# Nanobody swaps against a Desulfosarcina PhoU domain-containing protein

The target was a PhoU domain-containing protein from Desulfosarcina.

Target sequence, possibly a single domain: MLVQSATDETVKPILDGLQGINRYLAMINNRLEMLLLSDLPDYVMTDLVKVYQAEEEASQIVRSLNIYCHKTF

Starting nanobody, numbered sequentially along the chain: QVQLQESGGGLVQPGGSLRLSCAASGLTSDDYLMSWYRQAPGKERELVATTPVRRNIPQYADSVKGRFTISRDNAKNTVSLQMNSLKPEDTAVYYCNLITKEGSTLGEYWGQGTQVTVSS

Predicted starting complex, target first:
């Protein structure tokens, strides 16, 4: 049975970084949602919707990495 | 009080089609953001499609582009997801999500989810 204490010290900075990134993504998400509900030109809205999709995909990646770290380390 | 009701999920063969619907009640405007999410077993929830409803400017996940289409029902506060050329990897619980302004903040609402299973 493997000892987890050394693995925890190695992976903890990664998990802390992922938590920080997730907080910034949540802030960006909220601002994008406010902009998407505003009265902006169509070409701006088109780009904002694409940014929104990309932000959501980034959030999914962060969550997947967090799960991977908890399962593997 | 905004409430969302999903329908249209089911079991289909690969290559088949399904149409999901999301009926919203309690809305006071059509100024909202509609999204469909899905969550497969053992995976994180992912954004499948999204559009501001007043100005239909849809964006789709790469995995569903060309196969899925968001559309709005003329009757009213119903937004649908047409899913064509379904694949086994589309198997998931699909959730309707709605974001709207409530005063100076945002309200976020989720449906209960509807199961889509693509299997031979």

All structures and outcomes here were computed, and none was tested experimentally.

## CDR2 and CDR3 around the target's loop

The short version for the first step, R55T/I99V/K101L: far worse predicted binding. Binder Arg55 had formed a salt bridge with target Asp42 and a hydrogen bond to the backbone of loop residue Leu40. Binder Lys101 had bonded to the target's Leu37 backbone, while binder Ile99 lay against target Glu33. The variant could not be placed reliably and was dropped; losing two long, positive side chains beside an acidic loop was a plausible cause.

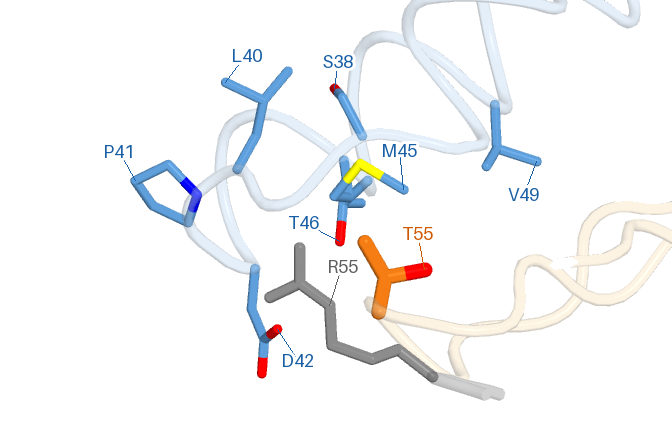
R55T laid onto the earlier pose near target Leu40 and Asp42, with the old side chain gray, the new one orange and target residues blue. The close-ups each come from a single predicted structure, whose polar contacts are dashed; the text counts only contacts that most of the models share.

## CDR1 and CDR3 around target Leu37

Following L33I, the predicted complex was about equally stable, so the starting design remained the current lead. In CDR1, Leu33 had rested on target Leu36 and Tyr52. Isoleucine, which branches nearer the backbone, met target Glu33, Leu36 and Leu37 instead. The framework lost a salt bridge to target Arg63 and a contact with Tyr52, suggesting an even trade.

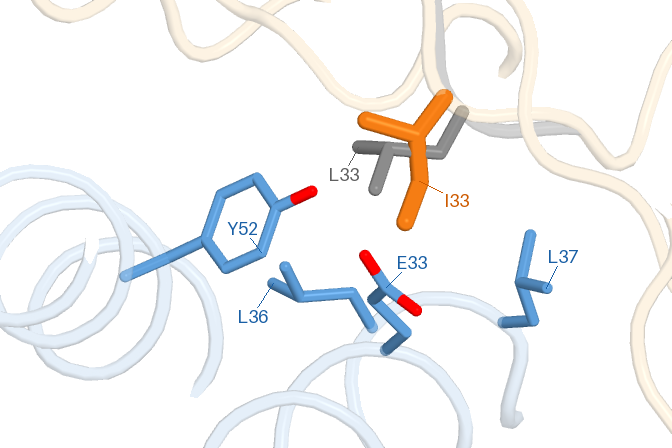
L33I among target Glu33, Leu36, Leu37 and Tyr52.

D31N/L106G in the binder: predicted to be on par with the current lead, and not kept. Binder Asp31 had only grazed target Leu37, whereas asparagine packed against it and hydrogen-bonded to its backbone. In CDR3, glycine gave up Leu106's contacts with target Glu33 and Met34. A gain in one loop may have offset a loss in the other.

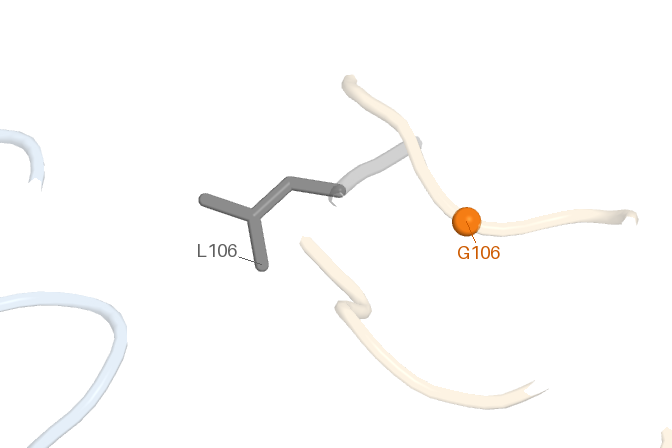
L106G, with the old binder laid onto the new pose and no target residue close enough to draw.

The short version for L33Q: binding was predicted to be much weaker. No dependable pose emerged, and the swap was dropped. Glutamine would put a polar amide where leucine had met target Leu36 and Tyr52. Since isoleucine had been tolerated, this patch seemed to require a hydrophobic partner more than one exact shape.

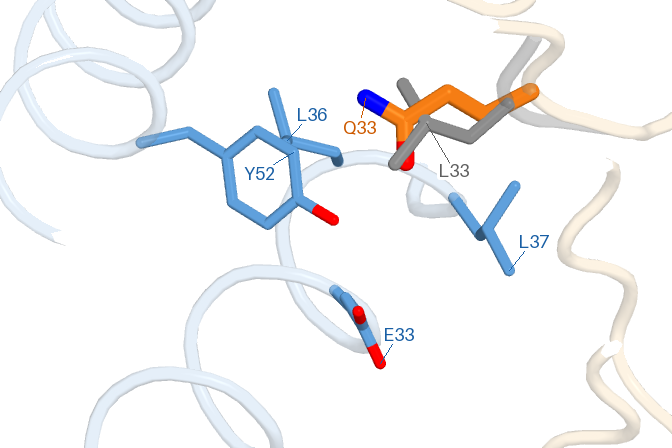
L33Q laid onto the earlier pose beside target Leu36 and Tyr52.

Following D31N alone, the modelled complex was more stable, and this design became the current lead. Binder Asn31 again packed against target Leu37 and bonded to its backbone, although binder Lys101 lost its own bond there. Unlike aspartate, asparagine can donate a hydrogen bond and brings no negative charge toward the acidic loop. The result also implied that L106G had cancelled this benefit earlier.

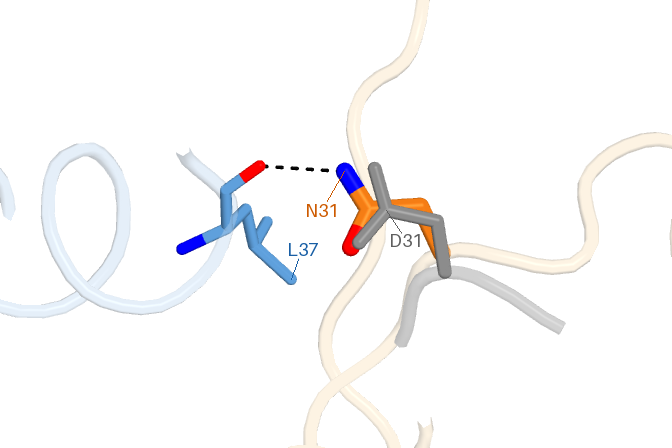
D31N beside target Leu37.

L33I in the binder, now alongside Asn31: expected to be level with the current lead, so leucine stayed. Isoleucine again exchanged target Tyr52 for Glu33 and Leu37 while holding Leu36. Binder Leu47 also lost target Tyr52, and binder Arg55 lost a salt bridge to target Asp39, apparently balancing the new packing.

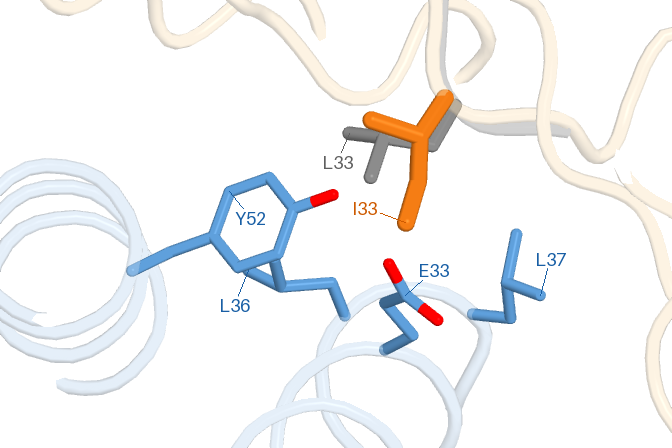
L33I with target Glu33, Leu36, Leu37 and Tyr52.

## CDR2 and CDR3 at the acidic residues

The short version for R55T/N56G/K101L: far worse predicted binding, and none was kept. Binder Arg55 had paired with target Asp39 and Asp42, binder Lys101 had leaned on target Leu37, and binder Asn56 had made no lasting contact. The variant had no trustworthy pose. Sharing R55T and K101L with the first step made those swaps the main suspects, without separating them.

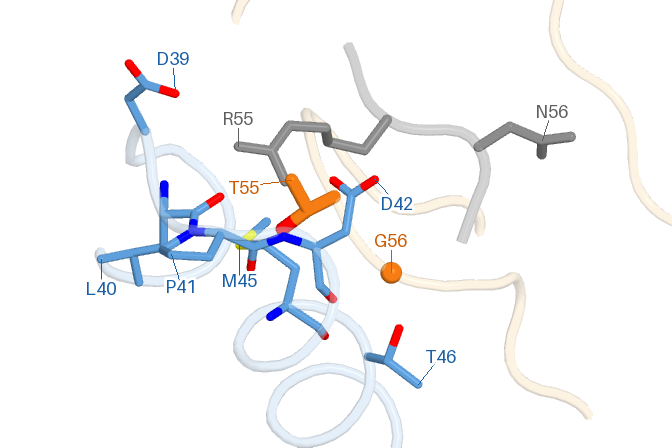
R55T/N56G laid onto the earlier pose near target Asp39, Leu40 and Asp42.

Following I99N, the computed complex was less stable, and isoleucine stayed. Both residues at this CDR3 position packed against target Glu33, and binder Lys101 even gained a hydrogen bond to target Ser38. The contacts did not explain the decline, though partly burying an amide without a bonding partner may have been costly.

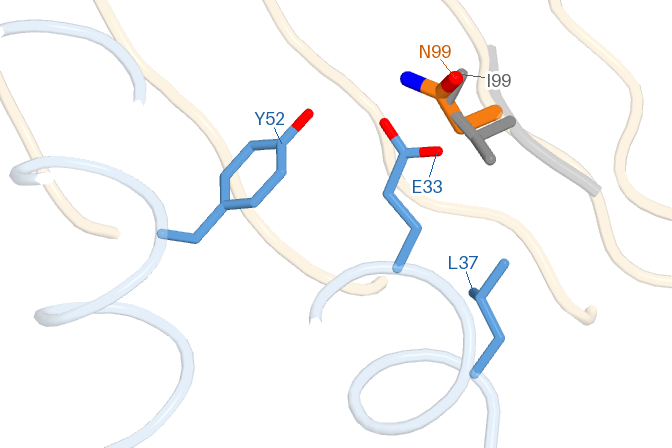
I99N near target Glu33, Leu37 and Tyr52.

I99V/E108H in the binder: predicted to be a better binder than the current lead, which it replaced. Valine kept a nonpolar side chain against target Glu33. Binder Glu108 had lacked any steady contact, whereas histidine hydrogen-bonded to that same target glutamate. Replacing a negative charge with a donor near an acid made chemical sense, but neither swap was tested alone.

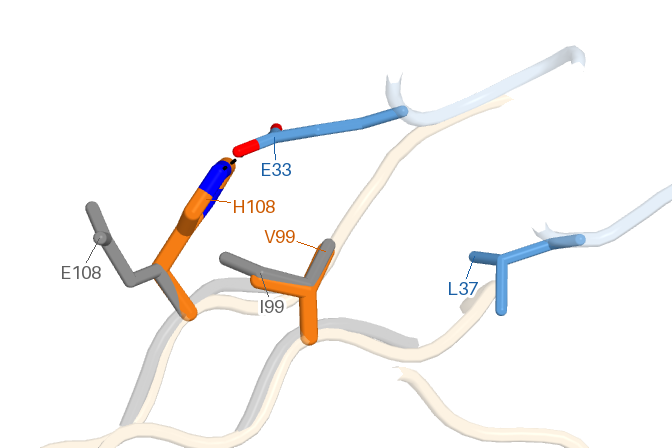
I99V/E108H near target Glu33 and Leu37.

## The CDRs across the target's helices

The short version for T50N/L106F: much poorer expected binding, so both were discarded. In CDR2, Thr50 had lightly brushed target Val49, Tyr52 and Gln53; in CDR3, Leu106 had rested on target Met34. With no reliable placement, the cause remained uncertain. The amide might have suited its largely nonpolar surroundings badly, or the bulkier ring might have disturbed the fit.

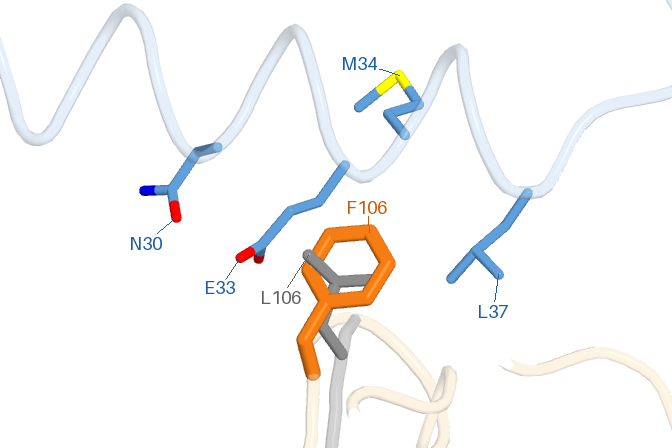
L106F near target Asn30, Glu33, Met34 and Leu37.

Following N31H/L33I, the complex was predicted to be less stable, and the current lead stood. Binder His31 touched target Leu37 and Ser38 but lacked asparagine's backbone hydrogen bond. Binder Ile33 made its familiar shift toward target Glu33 and Leu37. Because L33I had twice been neutral, the lost bond at position 31 was the likelier explanation.

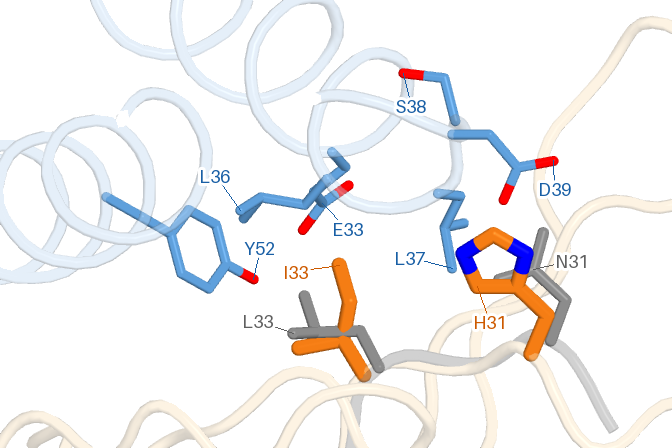
N31H/L33I near target Leu36, Leu37, Ser38 and Tyr52.

N31S/R55Y/I57L in the binder: predicted to be poorer than the current lead, and not adopted. Serine preserved the bond to the target's Leu37 backbone. Tyrosine bonded to the backbone of target Ser38 and Leu40 but could not replace arginine's salt bridges to Asp39 and Asp42. Binder Leu57 kept target Met45 and lost Thr46. The missing charge may have mattered, although the three effects were entangled.

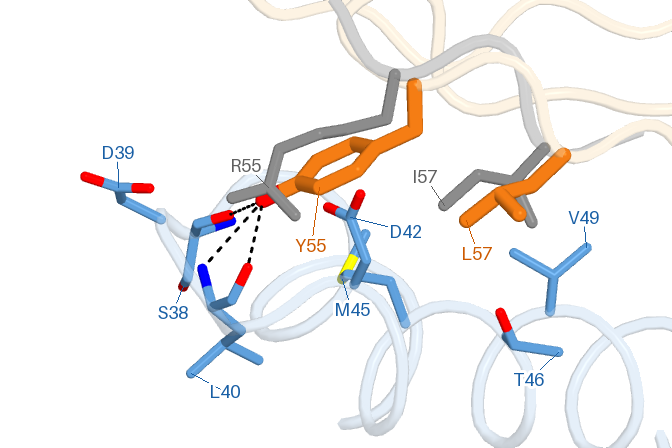
R55Y/I57L near target Ser38, Asp39, Leu40, Asp42 and Met45.

The short version for N31E/I57T/L106F: far worse computed binding, and all three were dropped. Binder Glu31 restored a negative charge and lost the bond to target Leu37. Binder Thr57 traded packing on target Met45 and Thr46 for a hydrogen bond to Asp42. The phenylalanine spread over target Asn30, Glu33, Met34 and Leu37, yet framework Glu44 and Arg45 lost contacts around target Arg63 and Ile67. Local gains may have come at the expense of the opposite edge.

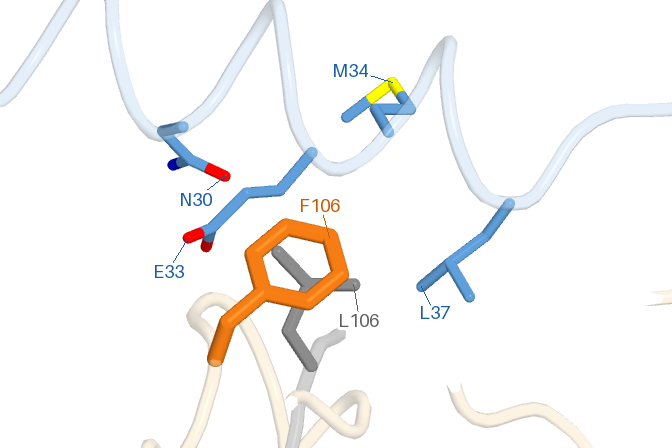
L106F against target Asn30, Glu33, Met34 and Leu37.

Following L33I/P52L/H108L, the modelled complex was more stable, and all three swaps entered the current lead. In CDR2, Pro52 had touched target Met45 and Val49, whereas leucine spanned Leu36 and Met45. Binder Ile33 covered target Glu33, Leu36 and Leu37, and binder Leu108 gave up the hydrogen bond to target Glu33.

Nearby, binder Arg55 gained the target's Ser38 backbone and Met45 while losing Asp39, and binder Ile57 left target Met45 and Thr46. Better hydrophobic filling by Leu52 was a reasonable reading, though no variant isolated it. The histidine's bond appeared dispensable in this setting.

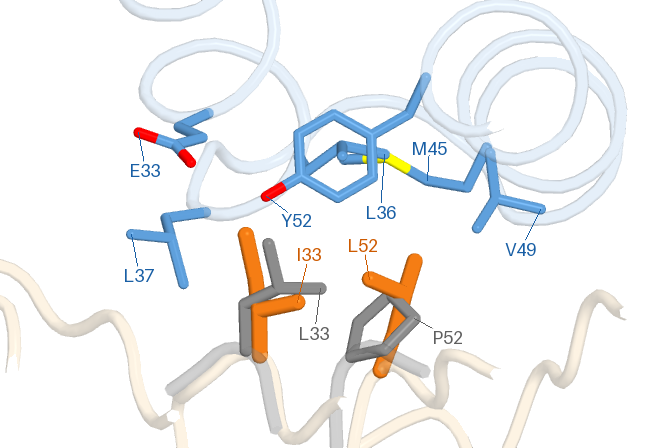
L33I/P52L among target Leu36, Leu37, Met45 and Val49.

## CDR2 around target Asp42 and Met45

R55I in the binder: expected to be a far poorer binder than the current lead, so arginine stayed. Isoleucine retained contact with target Met45 but lost the Asp42 salt bridge and the backbone bonds to Ser38 and Leu40, and the nanobody shifted on the target. This single swap gave the clearest evidence for Arg55, suggesting that nonpolar packing could not replace its charged, hydrogen-bonding tip.

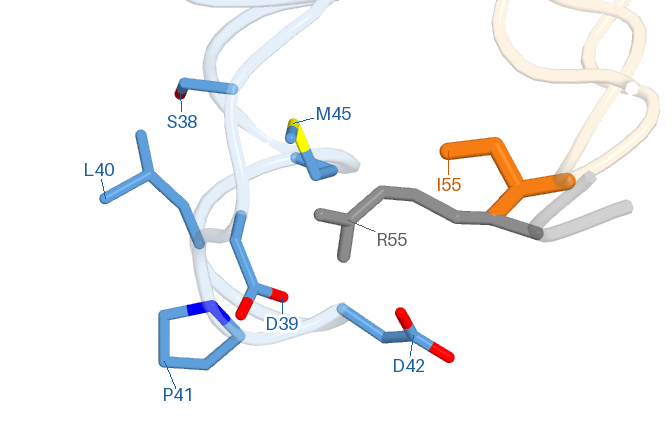
R55I near target Ser38, Leu40, Asp42 and Met45.

The short version for L52S: predicted binding fell sharply, and leucine was retained. Binder Leu52 had bridged target Leu36 and Met45, whereas the serine variant found no convincing pose. A small polar side chain probably left that hydrophobic surface uncovered, without the nonpolar ring or rigidity that proline had offered.

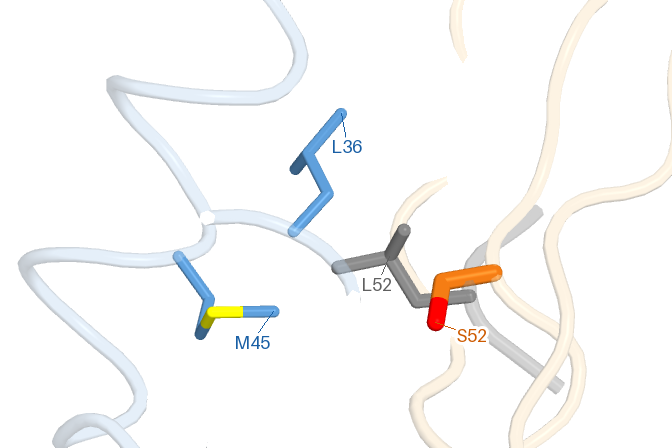
L52S beside target Leu36 and Met45.

Following I57F/T100I, the predicted complex was far less stable, and neither swap was kept. Binder Ile57 had touched target Asp42, and phenylalanine added Met45 and Thr46. Position 100 in CDR3 only skimmed target Leu37 with either residue. Framework Leu47, however, lost its packing on target Tyr52 and its backbone hydrogen bond to Gln53. The ring may have unseated the framework, or T100I may have altered CDR3.

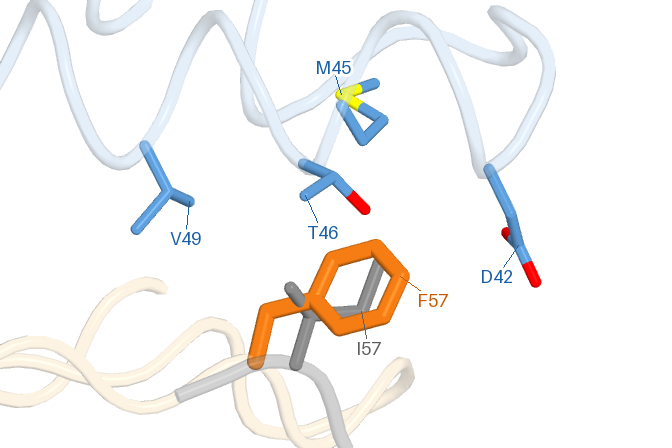
I57F near target Asp42, Met45, Thr46 and Val49.

## The whole interface

The best design carried D31N/L33I/P52L/I99V/E108L and was predicted to bind far better than the starting nanobody, with a confidently modelled interface.

Final sequence: QVQLQESGGGLVQPGGSLRLSCAASGLTSDNYIMSWYRQAPGKERELVATTLVRRNIPQYADSVKGRFTISRDNAKNTVSLQMNSLKPEDTAVYYCNLVTKEGSTLGLYWGQGTQVTVSS

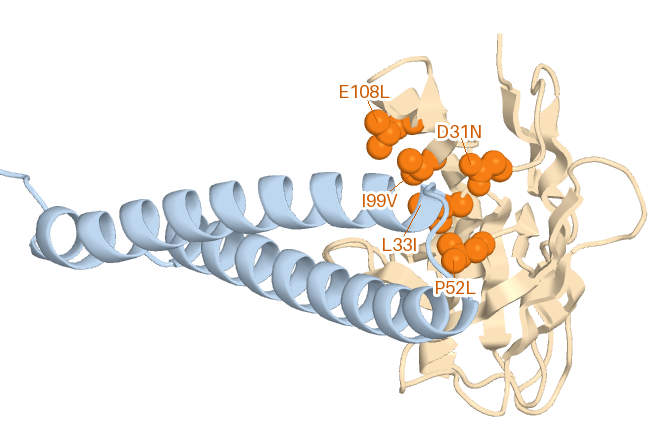
The final complex, with the target pale blue, the binder pale orange and side chains that differ from the start as orange spheres.

The predictions favored a hydrophobic center bordered by polar anchors. On the binder, that meant arginine at 55 for target Asp42 and the adjacent loop backbone, and neutral asparagine at 31 for the target's Leu37 backbone. Between them, leucine or isoleucine at 33 and leucine at 52 suited the surface around target Leu36 and Met45. In CDR3, the favored designs held valine or isoleucine at 99, lysine at 101 and leucine at 106, facing target Glu33, Met34 and Leu37. Binder Tyr37, Glu44, Leu47 and Gln59 covered the target's helix from Val49 to Ile67 but were never varied.

The predictions argued against removing Arg55, putting an acid at 31, trimming 106 to glycine, or making 33, 52 or 99 polar. Phenylalanine at 57 or 106 appeared only in combinations that fared far worse, so it remained suspect. Extra local contacts did not ensure better predicted binding, particularly when the framework lost contacts elsewhere.